Scientist: The target is bacterial large ribosomal subunit protein uL29.

Its sequence: MKSTELRDLSVAELVAKEKEMAEELFTMKLRHGLNQLNNPLSIRKARRALARIKTKLAERRREQAL

The starting antibody Fv, with heavy (HC) and light (LC) chains each numbered sequentially: VH: QVQLQQSGPRLVRPSQTLSLTCAISGDSITSTNVAWSWIRQSPSRGLEWLGRTYYKGGWFDDYAVSVKSRITVNPDTSRNQFTLQLNSVTPEDTALYYCARTYINLDTDSMYFDYWGQGTLVTVSS VL: QSALTQPASVSGSPGQSITISCTGTSSNIGGGNAVSWYQQHPDKAPKVLLYEDSKRPSGVSSRFSGSKSGNTASLTISGLQAEDQADYHCSSEDDYLGSVFGGGTKLTVL

Predicted starting complex, target first:
Amino acid sequence: MKSTELRDLSVAELVAKEKEMAEELFTMKLRHGLNQLNNPLSIRKARRALARIKTKLAERRREQAL
Amino acid sequence: QVQLQQSGPRLVRPSQTLSLTCAISGDSITSTNVAWSWIRQSPSRGLEWLGRTYYKGGWFDDYAVSVKSRITVNPDTSRNQFTLQLNSVTPEDTALYYCARTYINLDTDSMYFDYWGQGTLVTVSS
Amino acid sequence: QSALTQPASVSGSPGQSITISCTGTSSNIGGGNAVSWYQQHPDKAPKVLLYEDSKRPSGVSSRFSGSKSGNTASLTISGLQAEDQADYHCSSEDDYLGSVFGGGTKLTVL
């Protein structure tokens, strides 16, 4: 997920995206441990996406605070 | 230039093991940022990725769910080749089999098949 | 069933542009995973045509272009030529399943 795809999301949408991506990363890690993850790049991608969401959410919360 | 040369039998009886070999020239089977894949093609299923093996400080493999219980992809570093073993074949395993190099770009988290073998038509029949 | 959906066939006349679609899910194309395209002439192995959605290997004409939006990738062939008549396959990595392909599209040049 690229930072440009996050640009138009509200705080509520970003919180929902953060939860979704964290759950996805957990699922990938679980399947990896069961030898059921057939894409070796998936966890790396999910970690990077989650980091971008968390950064954007922090920026938006700062913007909302006065 | 990377070239992939396939060999192996073209007729296999049901319940036997299909075994194919892919010889690599112009690259090393232990090269980083690549994987070595098997793909098959049939009129009913189109192109279907079966599995891959790759070297990352040791050998790793990934196998498609549809064949995971029956497939092995074996690297052979001394001969610079890799093999497909598919056990307990049925007529539904009749297909044109390709080996391919998978290029892995860690900067973009992407993979694609940049070199393909010539194809081997394998018929599973009594 | 193919994991990615392509039209079974498309056709066009020389000089025209055509587009072939490839639709996936949130675990592959819709998740931002890269798409590659392969051209396959009769009795030949597939050859990579585009990778990373839109990049061309050396030797591939700029008449071939690619794009991706949401769950759908597109291959566009402009200035259609007789030699473009072939099968076209899309592929992506699925986050869970490994490599997946579309069902293939037969392009006929009229």
């Amino acid at each position: 997920m690229k930072s440009t795809e996050l640009r138009d999301l509200s705080v509520a949408e970003l919180v929902a995206k953060e939860k979704e991506m964290a759950e996805e990363l957990f699922t990938m890690k679980l399947r990896h441990g069961l030898n059921q993850l057939n894409n070796p790049l998936s966890i790396r991608k999910a970690r990077r996406a989650l980091a971008r969401i968390k950064t954007k959410l922090a920026e938006r919360r700062r913007e909302q605070a006065l | 230039q990377v070239q992939l040369q396939q060999s192996g039998p073209r007729l296999v009886r049901p319940s036997q093991t299909l075994s194919l070999t892919c010889a690599i020239s112009g690259d090393s089977i232990t090269s980083t940022n690549v994987a070595w894949s098997w793909i098959r093609q049939s009129p009913s299923r189109g192109l279907e990725w079966l599995g891959r093996t790759y070297y990352k400080g040791g050998w790793f493999d990934d196998y498609a769910v549809s064949v995971k219980s029956r497939i092995t992809v074996n690297p052979d570093t001394s001969r610079n080749q890799f093999t497909l073993q598919l056990n307990s074949v049925t007529p539904e395993d009749t297909a044109l089999y390709y080996c391919a190099r998978t290029y892995i770009n860690l900067d973009t988290d992407s993979m694609y098949f940049d070199y393909w073998g010539q194809g081997t038509l394998v018929t599973v029949s009594s | 069933q193919s994991a990615l959906t392509q039209p079974a066939s498309v056709s066009g006349s020389p000089g025209q542009s055509i587009t072939i679609s490839c639709t996936g899910t949130s675990s592959n194309i819709g998740g931002g995973n890269a798409v590659s395209w392969y051209q396959q002439h009769p009795d030949k192995a597939p050859k990579v045509l585009l990778y990373e959605d839109s990049k061309r290997p050396s030797g591939v004409s700029s008449r071939f272009s690619g794009s991706k939006s949401g769950n759908t990738a597109s291959l566009t062939i402009s200035g259609l030529q007789a030699e473009d008549q072939a099968d076209y396959h899309c592929s992506s990595e699925d986050d869970y399943l490994g490599s997946v392909f579309g069902g293939g599209t037969k392009l006929t040049v009229l």

Every structure and effect we discuss is a model's prediction, plausible but unverified by measurement.

After LC G98R, does the antibody bind more or less avidly?

Colleague: Far less avidly, the model predicts. This CDR-L3 glycine just grazes target N38 and N39, and with arginine there is no reliable binding pose. There may be too little room for a long side chain.

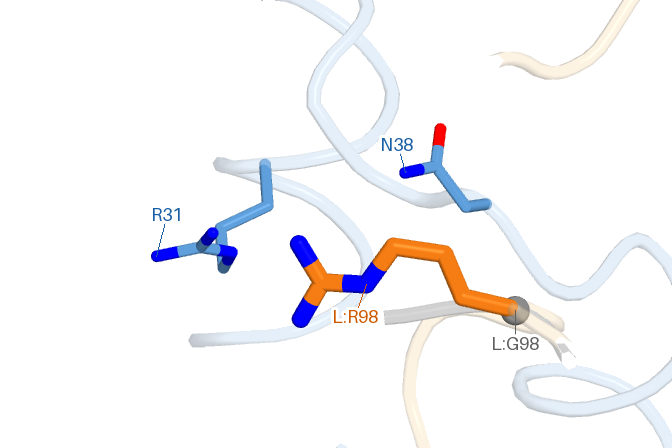
LC G98R overlaid on the earlier pose, with the old residue gray, the new one orange, and target R31 and N38 blue. Dashes in these pictures mark polar contacts in a single prediction; the discussion ignores those that don't recur across predictions.

Scientist: Does the mutant HC M111I with LC N33Y/Y96I outperform the starting design?

Colleague: No, it is predicted to underperform badly. Originally, HC M111 in CDR-H3 rests against target P40 and L41, and LC N33 in CDR-L1 hydrogen-bonds to target K45. LC Y96 in CDR-L3 lies across target T27, M28, R31 and L37, and bonds backbone to backbone with N38. The mutant cannot be placed reliably, and no single replacement can be blamed.

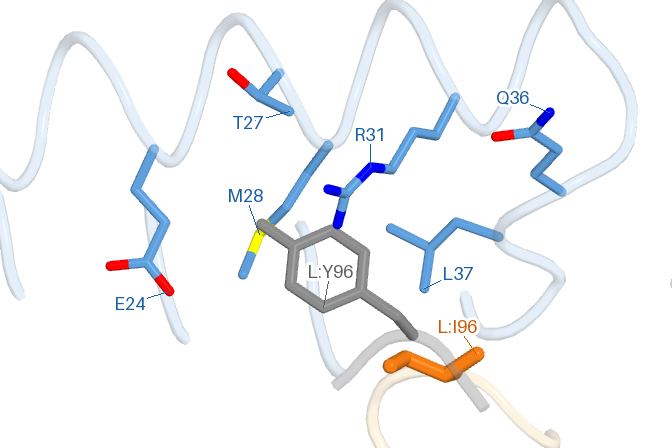
LC Y96I beside target T27, M28, R31 and L37.

Scientist: Is HC M111A with LC N33Y/D95E a stronger binder than the start?

Colleague: No, it is computed to be much weaker. LC D95 in CDR-L3 forms a salt bridge with target K45, touches M28 and bonds to S42 through its own backbone, despite the like-charged target E24 nearby. Glutamate keeps the charge but reaches farther, while alanine removes most of the HC methionine. Either, or the bulky tyrosine, could explain why no clear pose emerges.

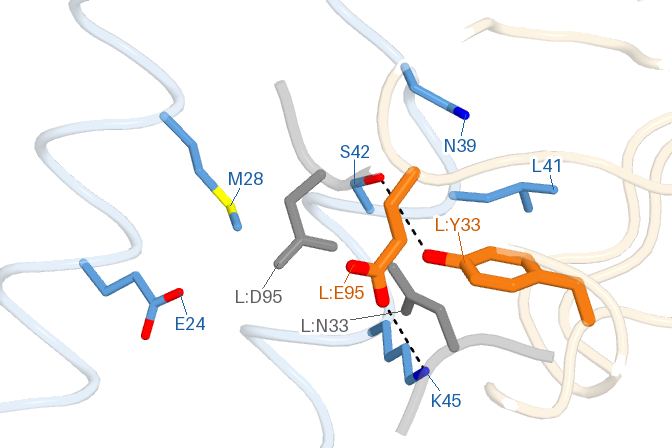
LC N33Y/D95E near target E24, M28, S42 and K45.

Scientist: I need a binder at least as good as the start. Does HC R52T with LC D95Y/Y96N clear that bar?

Colleague: No, its predicted binding falls far short. HC R52 in CDR-H2 hydrogen-bonds to the backbone of target N38, probably beyond threonine's reach. The LC replacements also remove the charge facing target K45 and the ring against L37. The pose is too uncertain to show what takes their place.

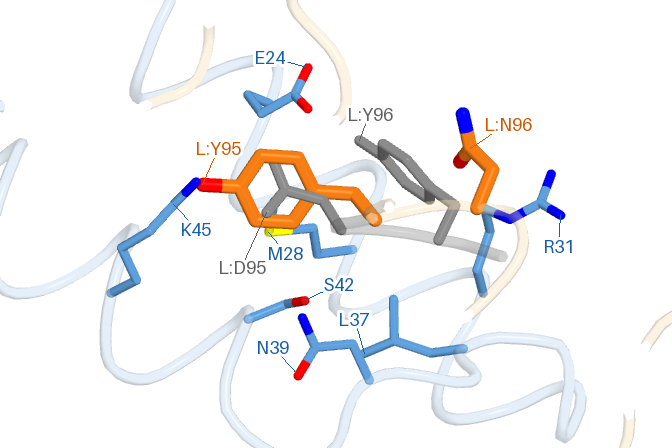
LC D95Y/Y96N overlaid on the earlier pose, near target M28, R31, L37 and K45.

Scientist: Explain what HC D109I does to binding.

Colleague: It enhances predicted binding, and this mutant becomes the best design so far. The CDR-H3 aspartate lies against target R44 and forms a salt bridge with it. Isoleucine gives up the bridge but nestles among target L41, R44, K45 and R48. Arginine and lysine have long hydrocarbon stems, so even this basic patch may suit a compact hydrophobic residue. Elsewhere, the HC D107 backbone gains a hydrogen bond to target R48, and LC Y96 loses contact with target T27.

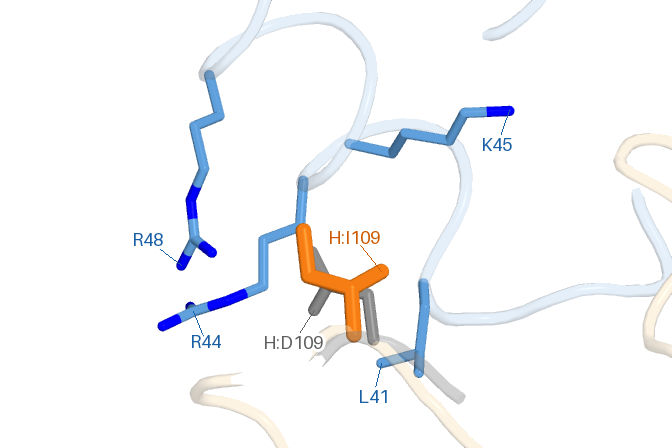
HC D109I among target L41, R44, K45 and R48.

Scientist: With that carried forward, would HC Y54I strengthen the grip?

Colleague: No, the modelled grip weakens sharply. This CDR-H2 tyrosine sits against target P40, and the isoleucine mutant has no dependable pose. Aromatic rings pair well with proline, and a branched side chain may not supply the same surface or loop support.

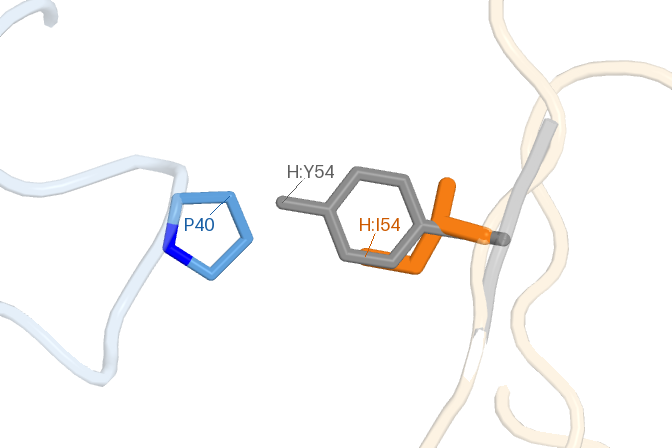
HC Y54I overlaid on the earlier pose, beside target P40.

Scientist: After HC L106E, does it bind more or less avidly?

Colleague: Apparently neither; predicted binding looks unchanged, so leucine stays. Both residues at this CDR-H3 position lean on target R44, but the mutant loses the hydrogen bond from its backbone to that arginine. The added negative charge makes no salt bridge.

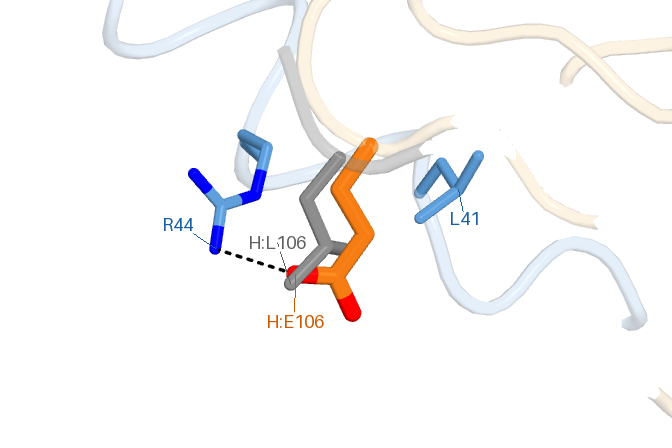
HC L106E beside target L41 and R44.

Scientist: Does HC T102I outperform the best design so far?

Colleague: No, it underperforms severely in the model. This CDR-H3 threonine has no lasting contact with the target, and the mutant's pose is unresolved, so contacts don't explain the result. Perhaps threonine helps shape the loop.

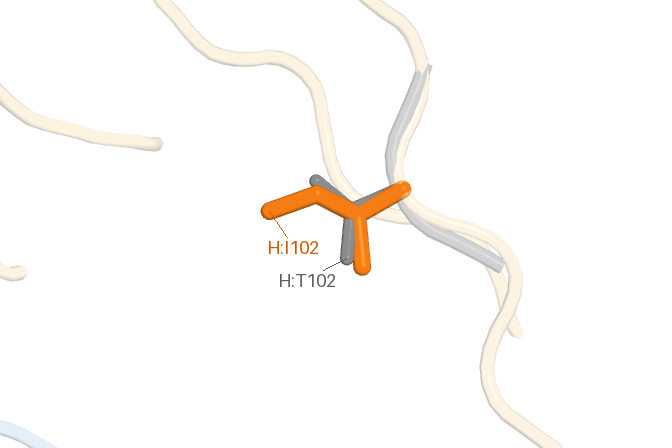
HC T102I overlaid on the earlier pose, with no target residue close enough to draw.

Scientist: Is HC I109E with LC N33Q/Y96S a stronger binder?

Colleague: No, it is expected to be far weaker. It puts an acid where HC I109 meets target L41 and the basic patch, lengthens the LC amide that bonds to target K45, and strips the ring from target M28, R31 and L37. No convincing pose remains, and the effects cannot be separated.

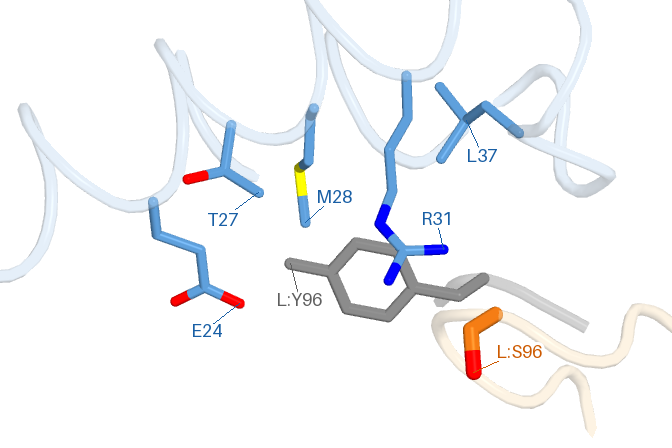
LC Y96S overlaid on the earlier pose, near target M28, R31 and L37.

Scientist: Does HC I109Y at least match the best design so far?

Colleague: No, the prediction puts it far below. Tyrosine still touches target R44, K45 and R48, and even hydrogen-bonds to R48. However, it loses target L41, and the bond from the HC D107 backbone to target R48 disappears. I infer that a snug aliphatic fit matters more here than a new polar contact.

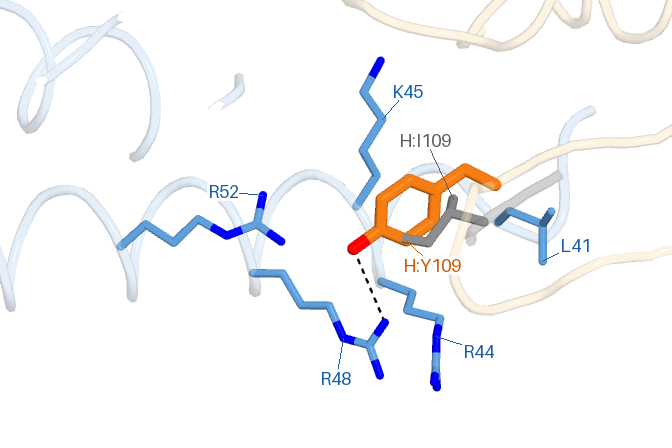
HC I109Y near target L41, R44, K45 and R48.

Scientist: What does HC L106E with LC N28D/G31S do to binding?

Colleague: It enhances computed binding, and all three replacements join HC D109I in the best design so far. In CDR-L1, LC S31 keeps glycine's backbone hydrogen bond to target K45 and adds one through its hydroxyl. LC position 28 has no persistent target contact before or after. HC E106 retains leucine's packing and backbone bond with target R44, and its backbone now also bonds to R48. Meanwhile, HC Y54 eases away from target P40. Since HC L106E alone is neutral, the gain probably needs one or both LC replacements, though neither is isolated.

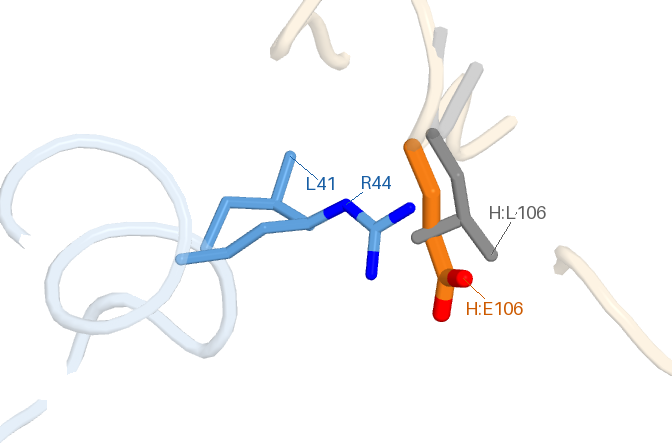
HC L106E in the combined mutant, beside target L41 and R44.

Scientist: From there, would HC R52S/Y54V with LC S31R strengthen the grip?

Colleague: No, the predicted grip is much weaker. The shorter CDR-H2 residues probably forfeit the bond to the target N38 backbone and the remaining faint touch on P40. Arginine also brings positive charge to where LC S31 bonds with target K45. These are inferences, since the mutant has no trustworthy pose.

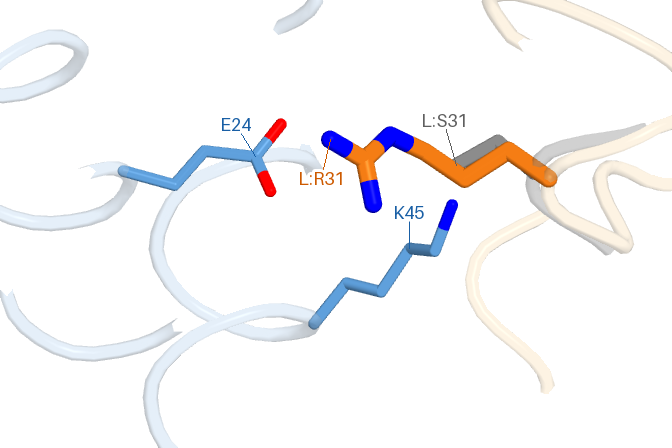
LC S31R overlaid on the earlier pose, near target E24 and K45.

Scientist: After HC M111A with LC D95I/Y96N, is binding more or less avid?

Colleague: Much less avid, according to the model. The mutant gives up the methionine against target P40 and L41, the acid paired with K45, and the ring over M28, R31 and L37. It finds no settled pose, so any relief of repulsion from target E24 seems insufficient to compensate.

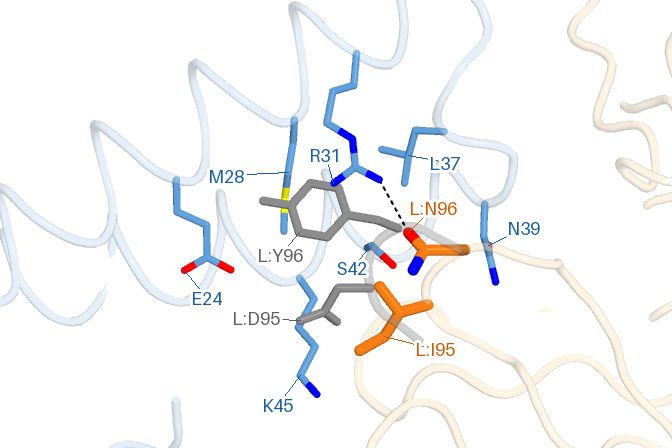
LC D95I/Y96N near target E24, M28, R31, L37 and K45.

Scientist: Does HC I104L outperform the best design so far?

Colleague: No, they are predicted to perform alike, and isoleucine stays. At this CDR-H3 position it touches target L41, while leucine reaches both P40 and L41. HC Y54 regains target P40, but HC I109 loses target L41. The hydrophobic contact appears to be merely redistributed.

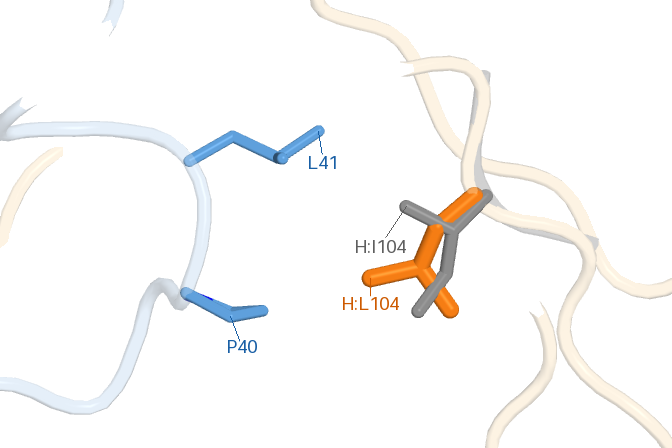
HC I104L beside target P40 and L41.

Scientist: Is LC Y96F a stronger binder?

Colleague: No, it is modelled as weaker. Phenylalanine keeps the contacts with target M28, R31 and L37 and the backbone bond with N38. It even adds target T27, while HC Y54 returns to target P40. The contacts therefore don't explain the decline, but the comparison suggests that tyrosine's hydroxyl contributes something.

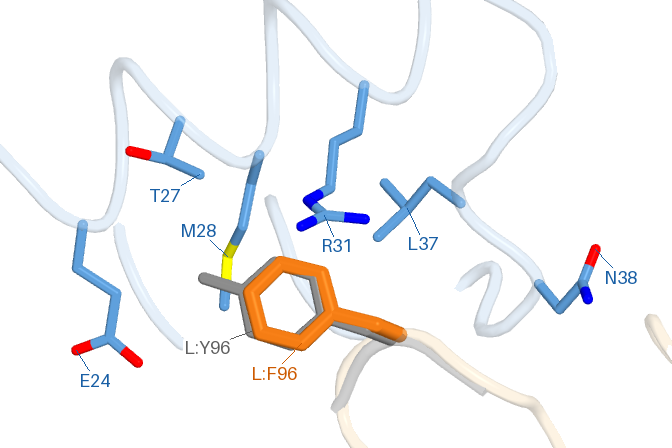
LC Y96F near target T27, M28, R31, L37 and N38.

Scientist: I need to equal the best design so far. Does HC S110R with LC S31P/D94F manage that?

Colleague: No, its computed binding misses by a wide margin. HC S110 in CDR-H3 only brushes target L41, LC S31 bonds to target K45, and the backbone of LC D94 in CDR-L3 bonds to target N39. Proline removes the hydroxyl and constrains the backbone, while the other replacements add bulk. Any of them might distort a loop, but the pose is too doubtful to tell.

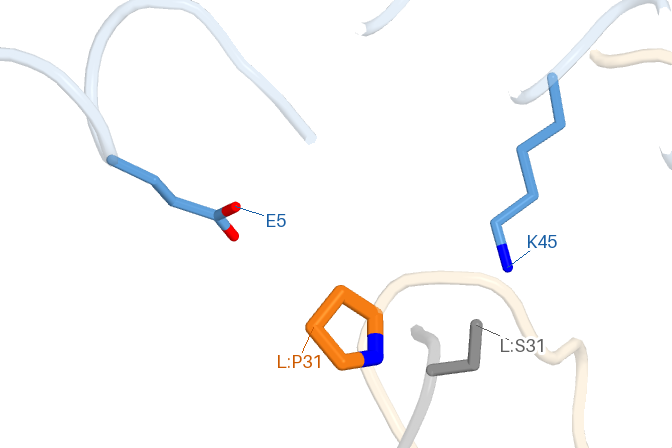
LC S31P overlaid on the earlier pose, near target E5 and K45.

Scientist: Explain what HC E106Y/M111V with LC D95H does.

Colleague: It greatly impairs predicted binding. Tyrosine replaces the glutamate lying against target R44, valine has less reach than methionine toward P40 and L41, and histidine cannot reproduce aspartate's salt bridge with K45. Removing acids beside a basic surface is plausibly costly, though the mutant lacks a reliable pose and no cause is singled out.

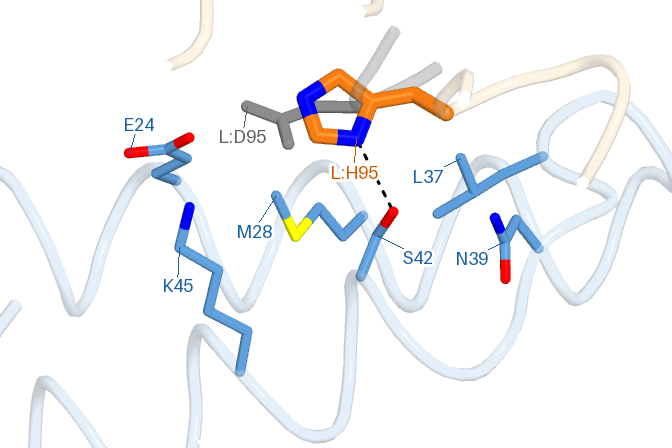
LC D95H near target E24, M28, S42 and K45.

Scientist: Would LC S31E strengthen the grip?

Colleague: No, it is expected to weaken it greatly. Serine holds target K45 through both backbone and hydroxyl, whereas glutamate yields no well-defined pose despite its complementary charge. It may be too long for that geometry, or be repelled by nearby target E24.

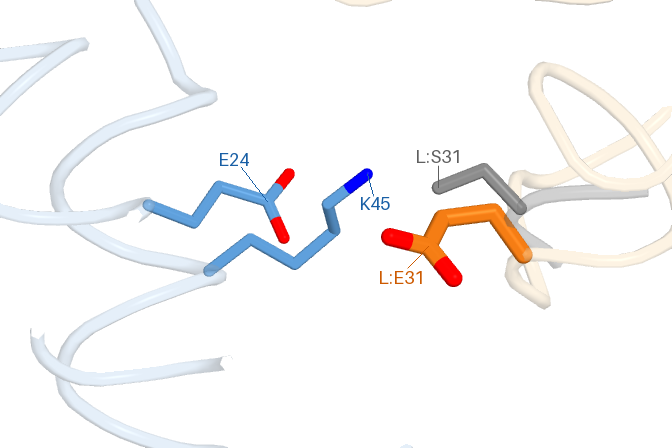
LC S31E near target E24 and K45.

Scientist: Which design comes out best overall?

Colleague: The one carrying HC L106E/D109I and LC N28D/G31S. It is predicted to bind far better than the start, with moderate confidence in its modelled interface.

Its sequence: VH: QVQLQQSGPRLVRPSQTLSLTCAISGDSITSTNVAWSWIRQSPSRGLEWLGRTYYKGGWFDDYAVSVKSRITVNPDTSRNQFTLQLNSVTPEDTALYYCARTYINEDTISMYFDYWGQGTLVTVSS VL: QSALTQPASVSGSPGQSITISCTGTSSDIGSGNAVSWYQQHPDKAPKVLLYEDSKRPSGVSSRFSGSKSGNTASLTISGLQAEDQADYHCSSEDDYLGSVFGGGTKLTVL

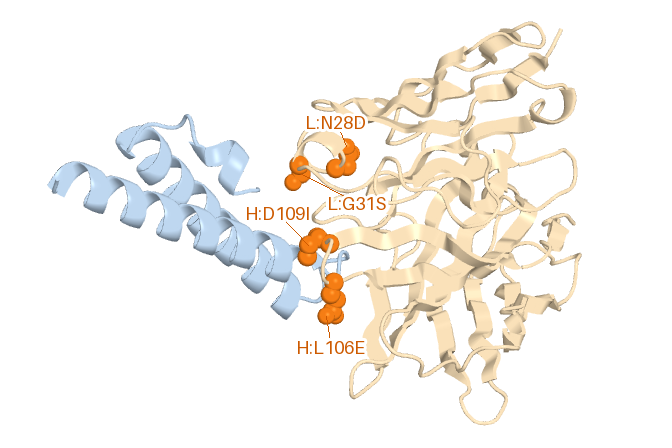
The final complex, with the target pale blue, the antibody pale orange and side chains that differ from the start as orange spheres.

Scientist: So what does this target want from a binder?

Colleague: The predictions favor aliphatic side chains from CDR-H3 against target P40, L41 and the stems of R44 and K45. That means isoleucine at HC 109, isoleucine or leucine at HC 104, and probably methionine at HC 111. Around target K45, they favor short polar partners: LC S31, N33 and D95. The case for HC M111 and LC N33 and D95 is less direct, because they change only alongside other residues.

They also favor tyrosine, hydroxyl included, at LC 96 over target M28, R31 and L37. The target loop around N38 is held by hydrogen bonds from HC R52, framework HC Y63 and K68, and the CDR-L3 backbone.

The predictions argue against tyrosine at HC 109, glutamate at LC 31, arginine at LC 98, and isoleucine at HC 54 or 102. Fit appears to count for more than simply adding an opposite charge, and even residues with little target contact can be costly to replace.